# Designing a minibinder against a SpoU-type RNA methyltransferase domain

The binder covers a mixed surface on its target: a proline-rich loop, the exposed side of a helix, and the turn and strand after that helix. The patch is partly greasy and partly charged, and it has many backbone groups open to hydrogen bonding. The target is a tRNA/rRNA methyltransferase SpoU type domain-containing protein from Myxococcia. Enzymes of this family methylate RNA.

Structures and binding changes alike were computed; nothing here was measured.

Target sequence: MPLRPRPDRHVFPTLPRRPIRMVLDGVSYLPNIGTMFRLCDAFRVERLYVCGYDLEPHRRRLLSAAAGTVGWVPWESRPDALGVVRESREAGYTVAAIELAEGSVAPESMRTDAPMCLVIGAERHGVSAEVLSLADQLVEIPSDGFGGSINLTTAAAIVLYAASRGYPLPPDP

Starting binder, 79 residues: RVNQRVLIQLESFFRVFLKKKEMEIFLRQVRENLGSVEKLKELFQRYYDRAMEKFGDELSEDFKKELKEQFEIHMKALS

In silico complex, binder last:
Amino acid sequence: MPLRPRPDRHVFPTLPRRPIRMVLDGVSYLPNIGTMFRLCDAFRVERLYVCGYDLEPHRRRLLSAAAGTVGWVPWESRPDALGVVRESREAGYTVAAIELAEGSVAPESMRTDAPMCLVIGAERHGVSAEVLSLADQLVEIPSDGFGGSINLTTAAAIVLYAASRGYPLPPDP
Amino acid sequence: RVNQRVLIQLESFFRVFLKKKEMEIFLRQVRENLGSVEKLKELFQRYYDRAMEKFGDELSEDFKKELKEQFEIHMKALS
Repeated sequence: MPLRPRPDRHVFPTLPRRPIRMVLDGVSYLPNIGTMFRLCDAFRVERLYVCGYDLEPHRRRLLSAAAGTVGWVPWESRPDALGVVRESREAGYTVAAIELAEGSVAPESMRTDAPMCLVIGAERHGVSAEVLSLADQLVEIPSDGFGGSINLTTAAAIVLYAASRGYPLPPDP
Repeated sequence: RVNQRVLIQLESFFRVFLKKKEMEIFLRQVRENLGSVEKLKELFQRYYDRAMEKFGDELSEDFKKELKEQFEIHMKALS
């Protein structure tokens, strides 16, 4: 399989992004937030929302964790995920929450027929109950192993890869 | 005329450097200058210089070089 050429860095800022909003609901471990920046760059998502975690005292550490992607990825800090989810639904986004729950689908079975608001929750608490109540689909990664849950950024990477297949990017100029 | 995708990325870039109240002031200044690419570039340059003055001692030379290249690429692409 031939490698895909990387976008020209001088044109990259003007290129379209996938209509996926990535929402971190209460995620507070800065290395995980930094990895989420890199994932949102790699999959060219529309915007990363860091919700329910006060980043103000940690701006320097965030800069270190996000490294070069801080300049490429549109992002914002919000007081809670619920507000972002509500705004997204009103803007025509469907909400997908990454959660182990009854009625979930595997990542490859996600609906991608509308712009997506994709939510992943805190390491210990998962997605907040209010956000789950607004989810149009629940997405889980099937696990056949004995061990505990996989790292949230690993889960996000798997789901973002699957979602990206439903939101192809136009060819780069 | 201002490329909106580039503008969004520049605003997001500064979000890591600015405290909450500083960011609110910055965004208001961006909105006040949307009619002039030249004024927007002057605004972004002032904030960039200030950010590097405040944070530069804490960053490696290689990382500062990468940030400068990213910033210059976005500034050129803004219009």

In the starting model, the binder's helix 1 ran along the target's P13–P16 loop and its W75 strand, with F13 and V16 facing the target's L62, L63 and V70. Helix 4 lay across the target's R9, H10, P13 and W72. Each trial below altered the working design, meaning the best design so far.

## 1. V6→I

The interaction between the target and the V6→I variant was predicted to suffer, so V6 stayed. This helix 1 residue touched the target's P13 and T14, and isoleucine touched the same pair. The losses lay elsewhere: binder R5 left L15, I8 left P74, and H74 lost its hydrogen bond to the backbone of G71. Perhaps the slightly larger side chain shifted the helix a little, though the contacts at position 6 do not show it.

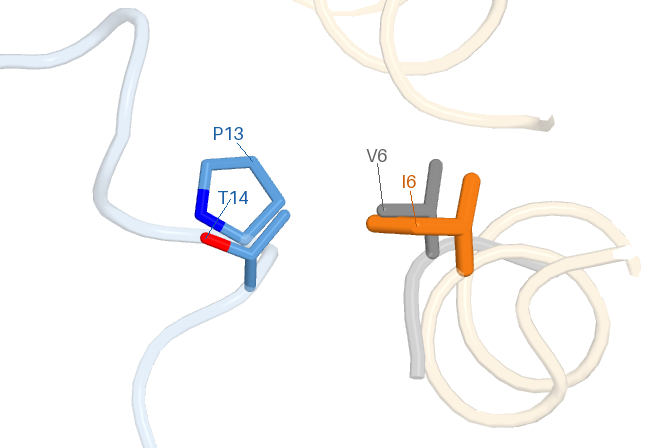
Close-up of V6→I, with the old side chain in gray, the new one in orange and the target's P13 and T14 in blue. The close-ups each come from a single predicted structure, whose polar contacts are dashed; a bond that most other predictions lack is treated as absent in the text.

## 2. R5→E

With R5→E, the binder was expected to bind the target less strongly than the working design, which was kept. R5, near the start of helix 1, had used its side chain to hydrogen-bond to the backbone of the target's T14 while lying against L15 and P16. Glutamate lost all of that and only grazed P13 and R17. The likely reason is the loss of a long side chain that could both hydrogen-bond and cover the loop.

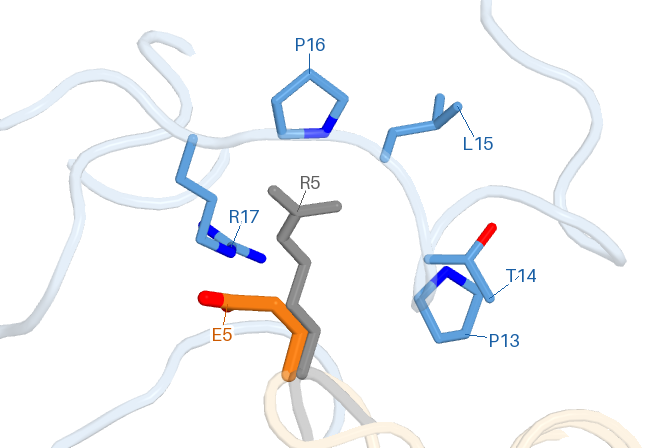
Close-up of R5→E with the target's P13, T14, L15, P16 and R17.

## 3. H74→Y

H74→Y: predicted binding deteriorated versus the working design, and the histidine remained. H74 sits on helix 4, where it touched the target's P13 and W72 and hydrogen-bonded to the backbone of G71. Tyrosine kept every one of these contacts. Helix 1, however, loosened: R5 lost L15, V6 lost T14 and Q9 lost P13. Tyrosine's extra bulk may have disturbed the fit, but new contacts also formed, and the contact picture does not settle the matter.

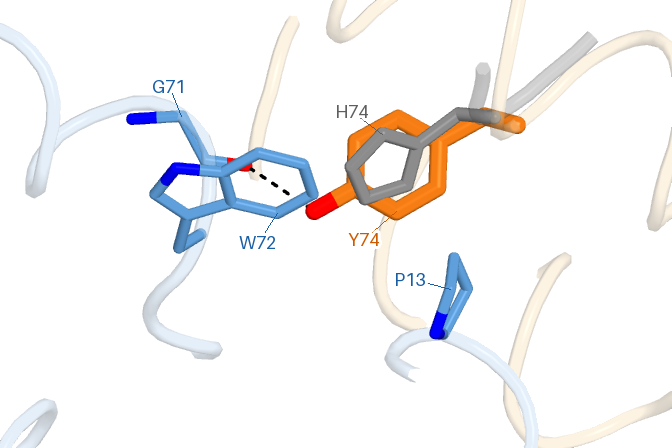
Close-up of H74→Y with the target's P13, G71 and W72.

## 4. V6→Y with I73→Q

Computed against the working design, V6→Y together with I73→Q came out strongly negative for binding, and neither was kept. V6 had touched the target's P13 and T14 from helix 1, while I73 had covered R9, H10 and P13 from helix 4. The model of the double variant gave no dependable placement, so there were no new contacts to compare. One substitution added bulk and the other put a polar group in a greasy spot; either could have done the harm.

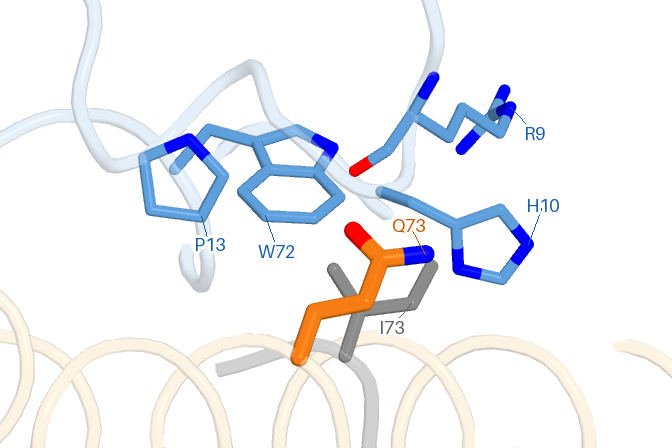
Close-up of I73→Q with the target's R9, H10, P13 and W72.

## 5. R5→E with F13→L

R5→E and F13→L together weakened predicted binding to the target by a wide margin, and the working design stood. Glutamate at position 5 again gave up the hydrogen bond to T14's backbone and the cover over the target's L15 and P16. On the same helix, F13 had sat against V70 and G71; leucine only skimmed them. R5→E had already looked harmful alone, though less so. The smaller side chain at 13 may therefore have added to the damage, but it was never tested by itself.

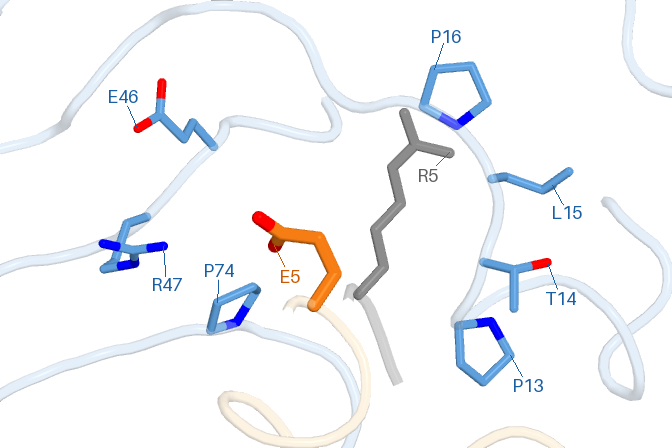
Close-up of R5→E with the target's P13, T14, L15, P16, E46, R47 and P74.

## 6. F17→L

The interaction between the target and the F17→L variant was predicted to be essentially unaffected, and F17 was retained. At the end of helix 1, phenylalanine had rested on the target's L63. Leucine lost that contact, but the binder's backbone at position 17 now hydrogen-bonded to R59, as did the backbone at V16. These gains may have offset the lost aromatic contact.

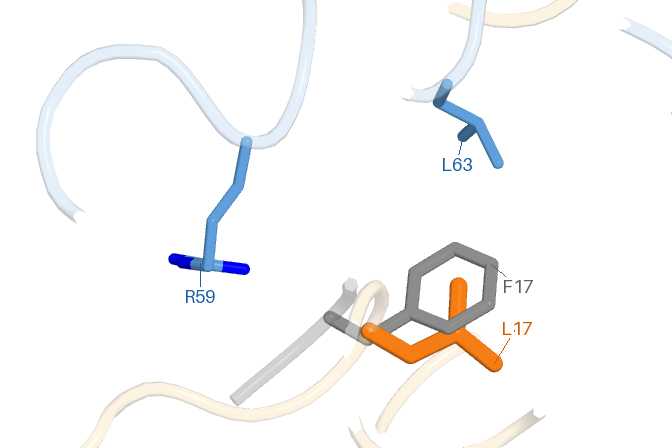
Close-up of F17→L with the target's R59 and L63.

## 7. S12→W

With S12→W, the binder was expected to bind the target far less strongly, so the serine stayed. S12 sits in the middle of helix 1, close against the target's P74 and W75. Both its backbone and its side chain hydrogen-bonded to W75, the side chain reaching W75's backbone. With tryptophan, the model offered no trustworthy arrangement of the interface. The probable problem is size: a large aromatic ring replaced one of the smallest side chains at a close contact.

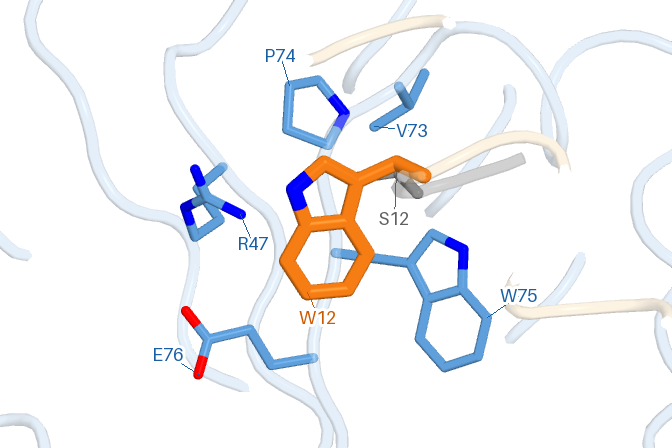
Close-up of S12→W with the target's R47, V73, P74, W75 and E76.

## 8. R5→K with E69→R

R5→K with E69→R: predicted binding deteriorated sharply versus the working design, which carried on unchanged. R5 had held the backbone of the target's T14, and E69, on helix 4, had formed a salt bridge with R9. No reliable interface was modelled for the pair. Putting arginine at 69 would set positive charge against the target's positive R9, a plausible cause. The share due to lysine at position 5 cannot be separated out.

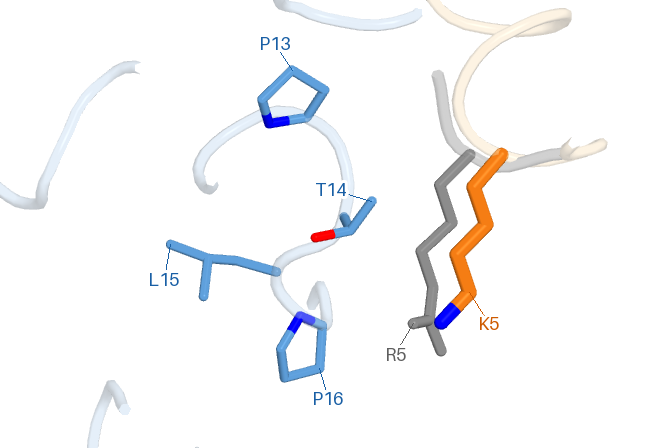
Close-up of R5→K with the target's P13, T14, L15 and P16.

## 9. A77→N

Computed against the working design, A77→N came out positive for binding, and N77 was carried forward. Near the end of helix 4, alanine had made only slight contact with the target's T14. Asparagine sat properly against T14, and its side chain hydrogen-bonded to the backbone of H10. The binder's Q70 also gained a hydrogen bond to G71's backbone. A small polar side chain probably suited this spot because it could reach a backbone group that alanine could not bond.

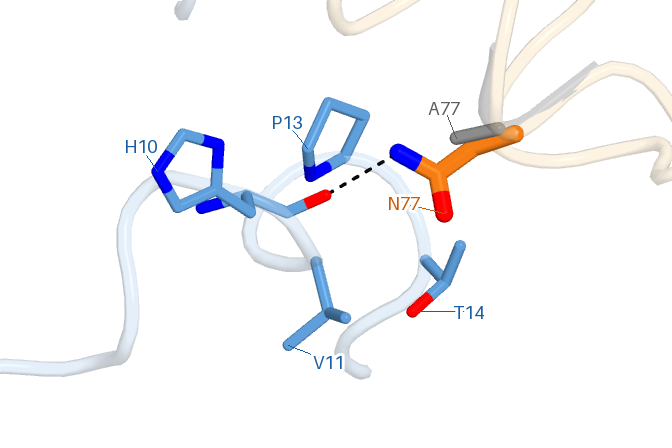
Close-up of A77→N with the target's H10, V11, P13 and T14.

## 10. Q70→E

Q70→E weakened predicted binding to the target, so the working design kept its glutamine. From helix 4, Q70's side chain had hydrogen-bonded to the backbone of the target's G68 and G71 while lying against W72. Glutamate still touched W72 but lost both hydrogen bonds. A neutral amide seems to suit this stretch of backbone better than a negatively charged group of similar size.

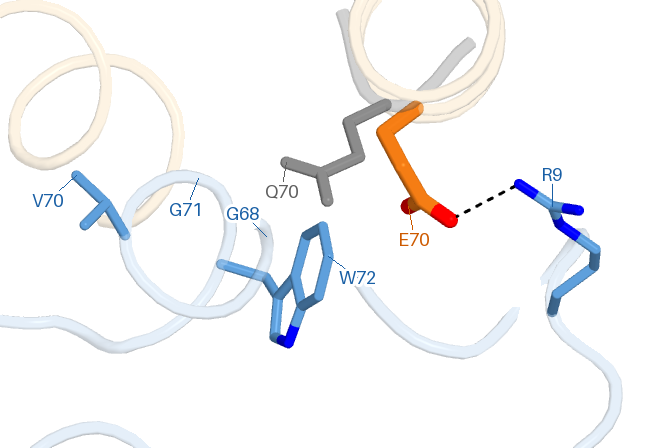
Close-up of Q70→E with the target's R9, G68, V70, G71 and W72.

## 11. V16→M

The interaction between the target and the V16→M variant was predicted to benefit, and M16 joined the working design. V16, late in helix 1, had touched the target's L62, L63 and V70. Methionine held all three and extended to F37 and W75. Its longer, flexible, greasy side chain probably filled the pocket more fully. There were small costs nearby: R15 came close to the like-charged R47 of the target, and K19 lost its contact with E56.

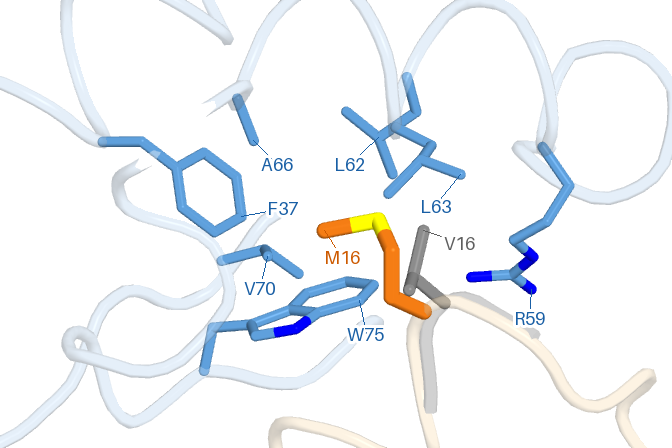
Close-up of V16→M with the target's F37, R59, L62, L63, A66, V70 and W75.

## 12. H74→N with K76→E

With H74→N and K76→E together, the binder was expected to bind the target about as strongly as before, and neither was adopted. Asparagine at 74 kept the contact with the target's P13 and the hydrogen bond to G71's backbone, but no longer covered G71 or W72. Position 76, also on helix 4, had no lasting target contact with either side chain. Neighbors Q70 and I73 picked up contacts with G71 and W72 respectively, which may have made up for the smaller side chain at 74.

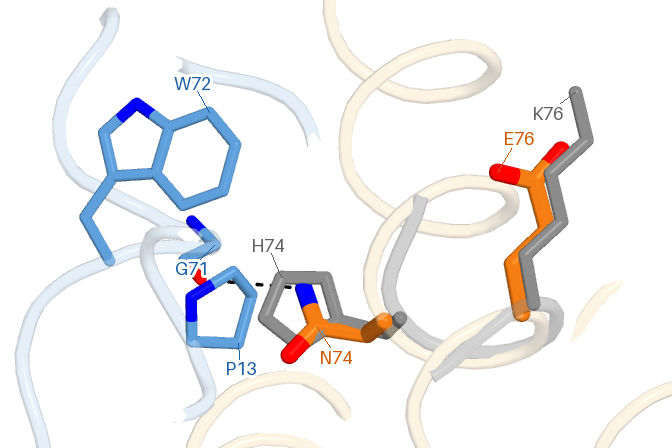
Close-up of H74→N and K76→E with the target's P13, G71 and W72.

## 13. Q9→L with K19→S

Q9→L with K19→S: predicted binding improved over the working design, and both substitutions were carried forward. On helix 1, Q9 had hydrogen-bonded to the backbone of the target's G71 and V73 and lain against G71, W72, V73 and P74. Leucine gave up the hydrogen bonds but kept W72, V73 and P74 and added P13. At 19, in the loop after helix 1, lysine had brushed E56; serine brushed E56 and R59. A greasy side chain among the prolines and W72 is a reasonable explanation, but the pair was not separated.

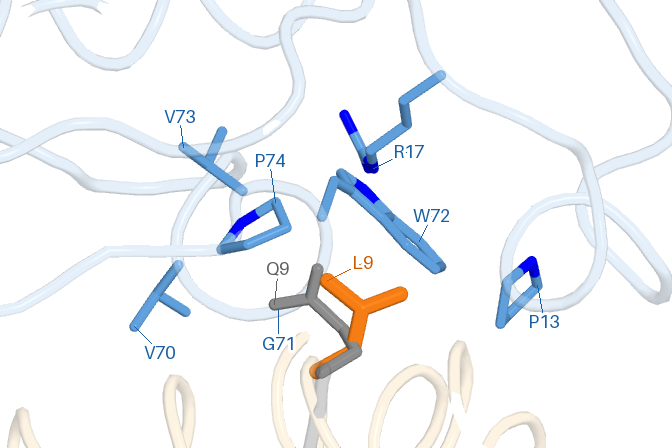
Close-up of Q9→L with the target's P13, R17, V70, G71, W72, V73 and P74.

## 14. S19→K with I73→E

Computed against the working design, S19→K with I73→E came out negative for binding, and both were dropped. Restoring lysine at 19 left only the same faint contacts with the target's E56 and R59. On helix 4, I73 had covered R9, H10 and P13; glutamate hydrogen-bonded to H10 but lost R9 and P13. The loss of greasy cover at 73 is the likelier cause, though the two were tested only together.

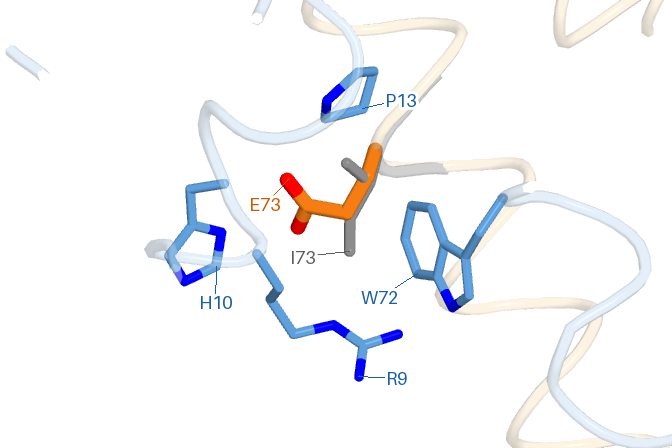
Close-up of I73→E with the target's R9, H10, P13 and W72.

## 15. L9→I with R15→P

L9→I and R15→P together greatly weakened predicted binding to the target, leaving the working design as it was. Isoleucine at 9 kept the target's P13 and P74 but lost W72 and V73. At 15, arginine's hydrogen bond to W75's backbone and its contact with E76 disappeared, leaving proline against W75 alone. Proline also tends to disrupt helices, and this position lies within helix 1, so it is the stronger suspect, though not a proven one.

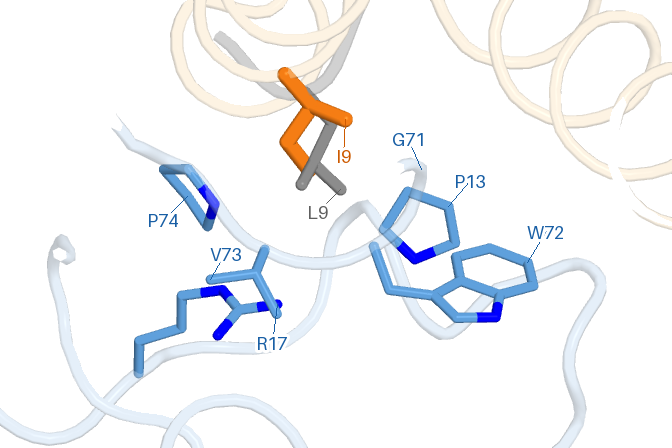
Close-up of L9→I with the target's P13, R17, G71, W72, V73 and P74.

## 16. S19→L with E58→D

The interaction between the target and the variant carrying S19→L and E58→D was predicted to be about the same, and neither was taken up. Leucine at 19 settled against the target's E56 and R59, which serine had only brushed. On helix 3, aspartate at 58 kept the salt bridge with R60 but lost the closer packing. The gain and the loss may have roughly cancelled out.

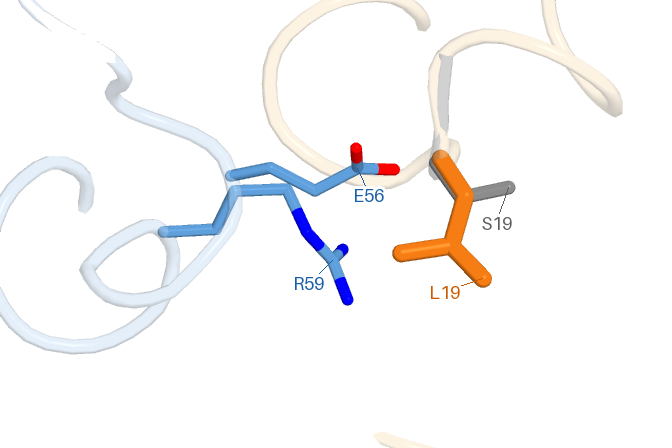
Close-up of S19→L with the target's E56 and R59.

## 17. L18→Y

With L18→Y, the binder was expected to bind the target just as strongly, and L18 stayed. This residue lies in the loop after helix 1, where leucine only grazed the target's R59. Tyrosine did the same despite its added ring and hydroxyl group, so the flat result fits a position at the edge of the interface.

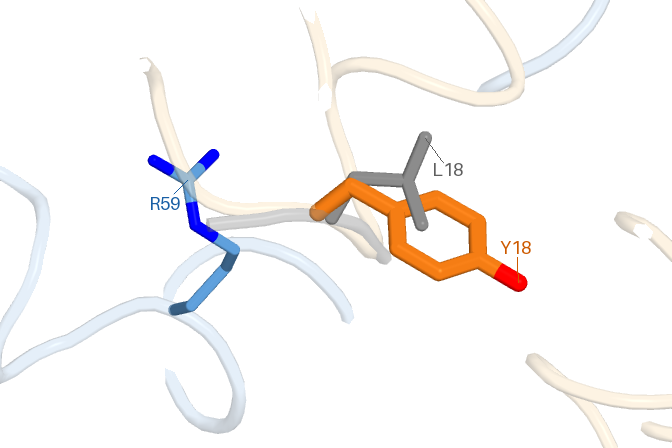
Close-up of L18→Y with the target's R59.

## The resulting design

The best design was the one reached with Q9→L and K19→S, which also carried A77→N and V16→M. Its predicted binding was far better than the starting binder's, and its modelled interface was confident.

Final binder: RVNQRVLILLESFFRMFLSKKEMEIFLRQVRENLGSVEKLKELFQRYYDRAMEKFGDELSEDFKKELKEQFEIHMKNLS

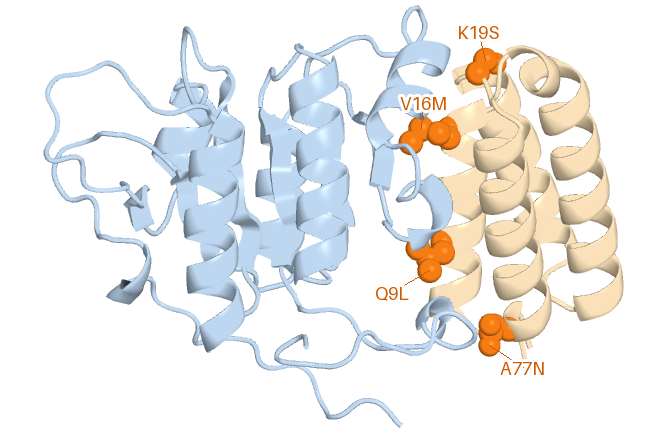
The whole final complex, with the target in pale blue, the binder in pale orange and the side chains that differ from the start as orange spheres.

## What this target wants from a binder

The predictions favor a helix 1 that is greasy where it meets the target's prolines and hydrophobic helix, with a few polar side chains reaching backbone. Methionine at 16 suited the pocket formed by F37, L62, L63, V70 and W75. Leucine at 9 looked good against P13, W72, V73 and P74, although it arrived with K19→S. Valine at 6 was preferred to isoleucine, and serine at 12 to tryptophan. Arginine at 5 should stay: glutamate was harmful there, while lysine was tried only alongside a charge reversal at 69. Arginine at 15 holds W75's backbone, and proline there is best avoided.

On helix 4, the predictions favor glutamine at 70 and asparagine at 77, both hydrogen-bonding to target backbone. They also favor acids at 66 and 69 facing R9, though position 66 was never varied. Isoleucine at 73 looked worth keeping, since both polar replacements came out worse, each time with a second substitution. Histidine at 74 beat tyrosine, while asparagine was tolerated alongside K76→E.

The edge was more forgiving. F17→L and L18→Y changed little, and so did leucine at 19 paired with aspartate at 58, which kept its salt bridge with R60. The main things to avoid are bulk where helix 1 sits close to the target, positive charge facing R9, and the loss of side chains that hold the target's backbone.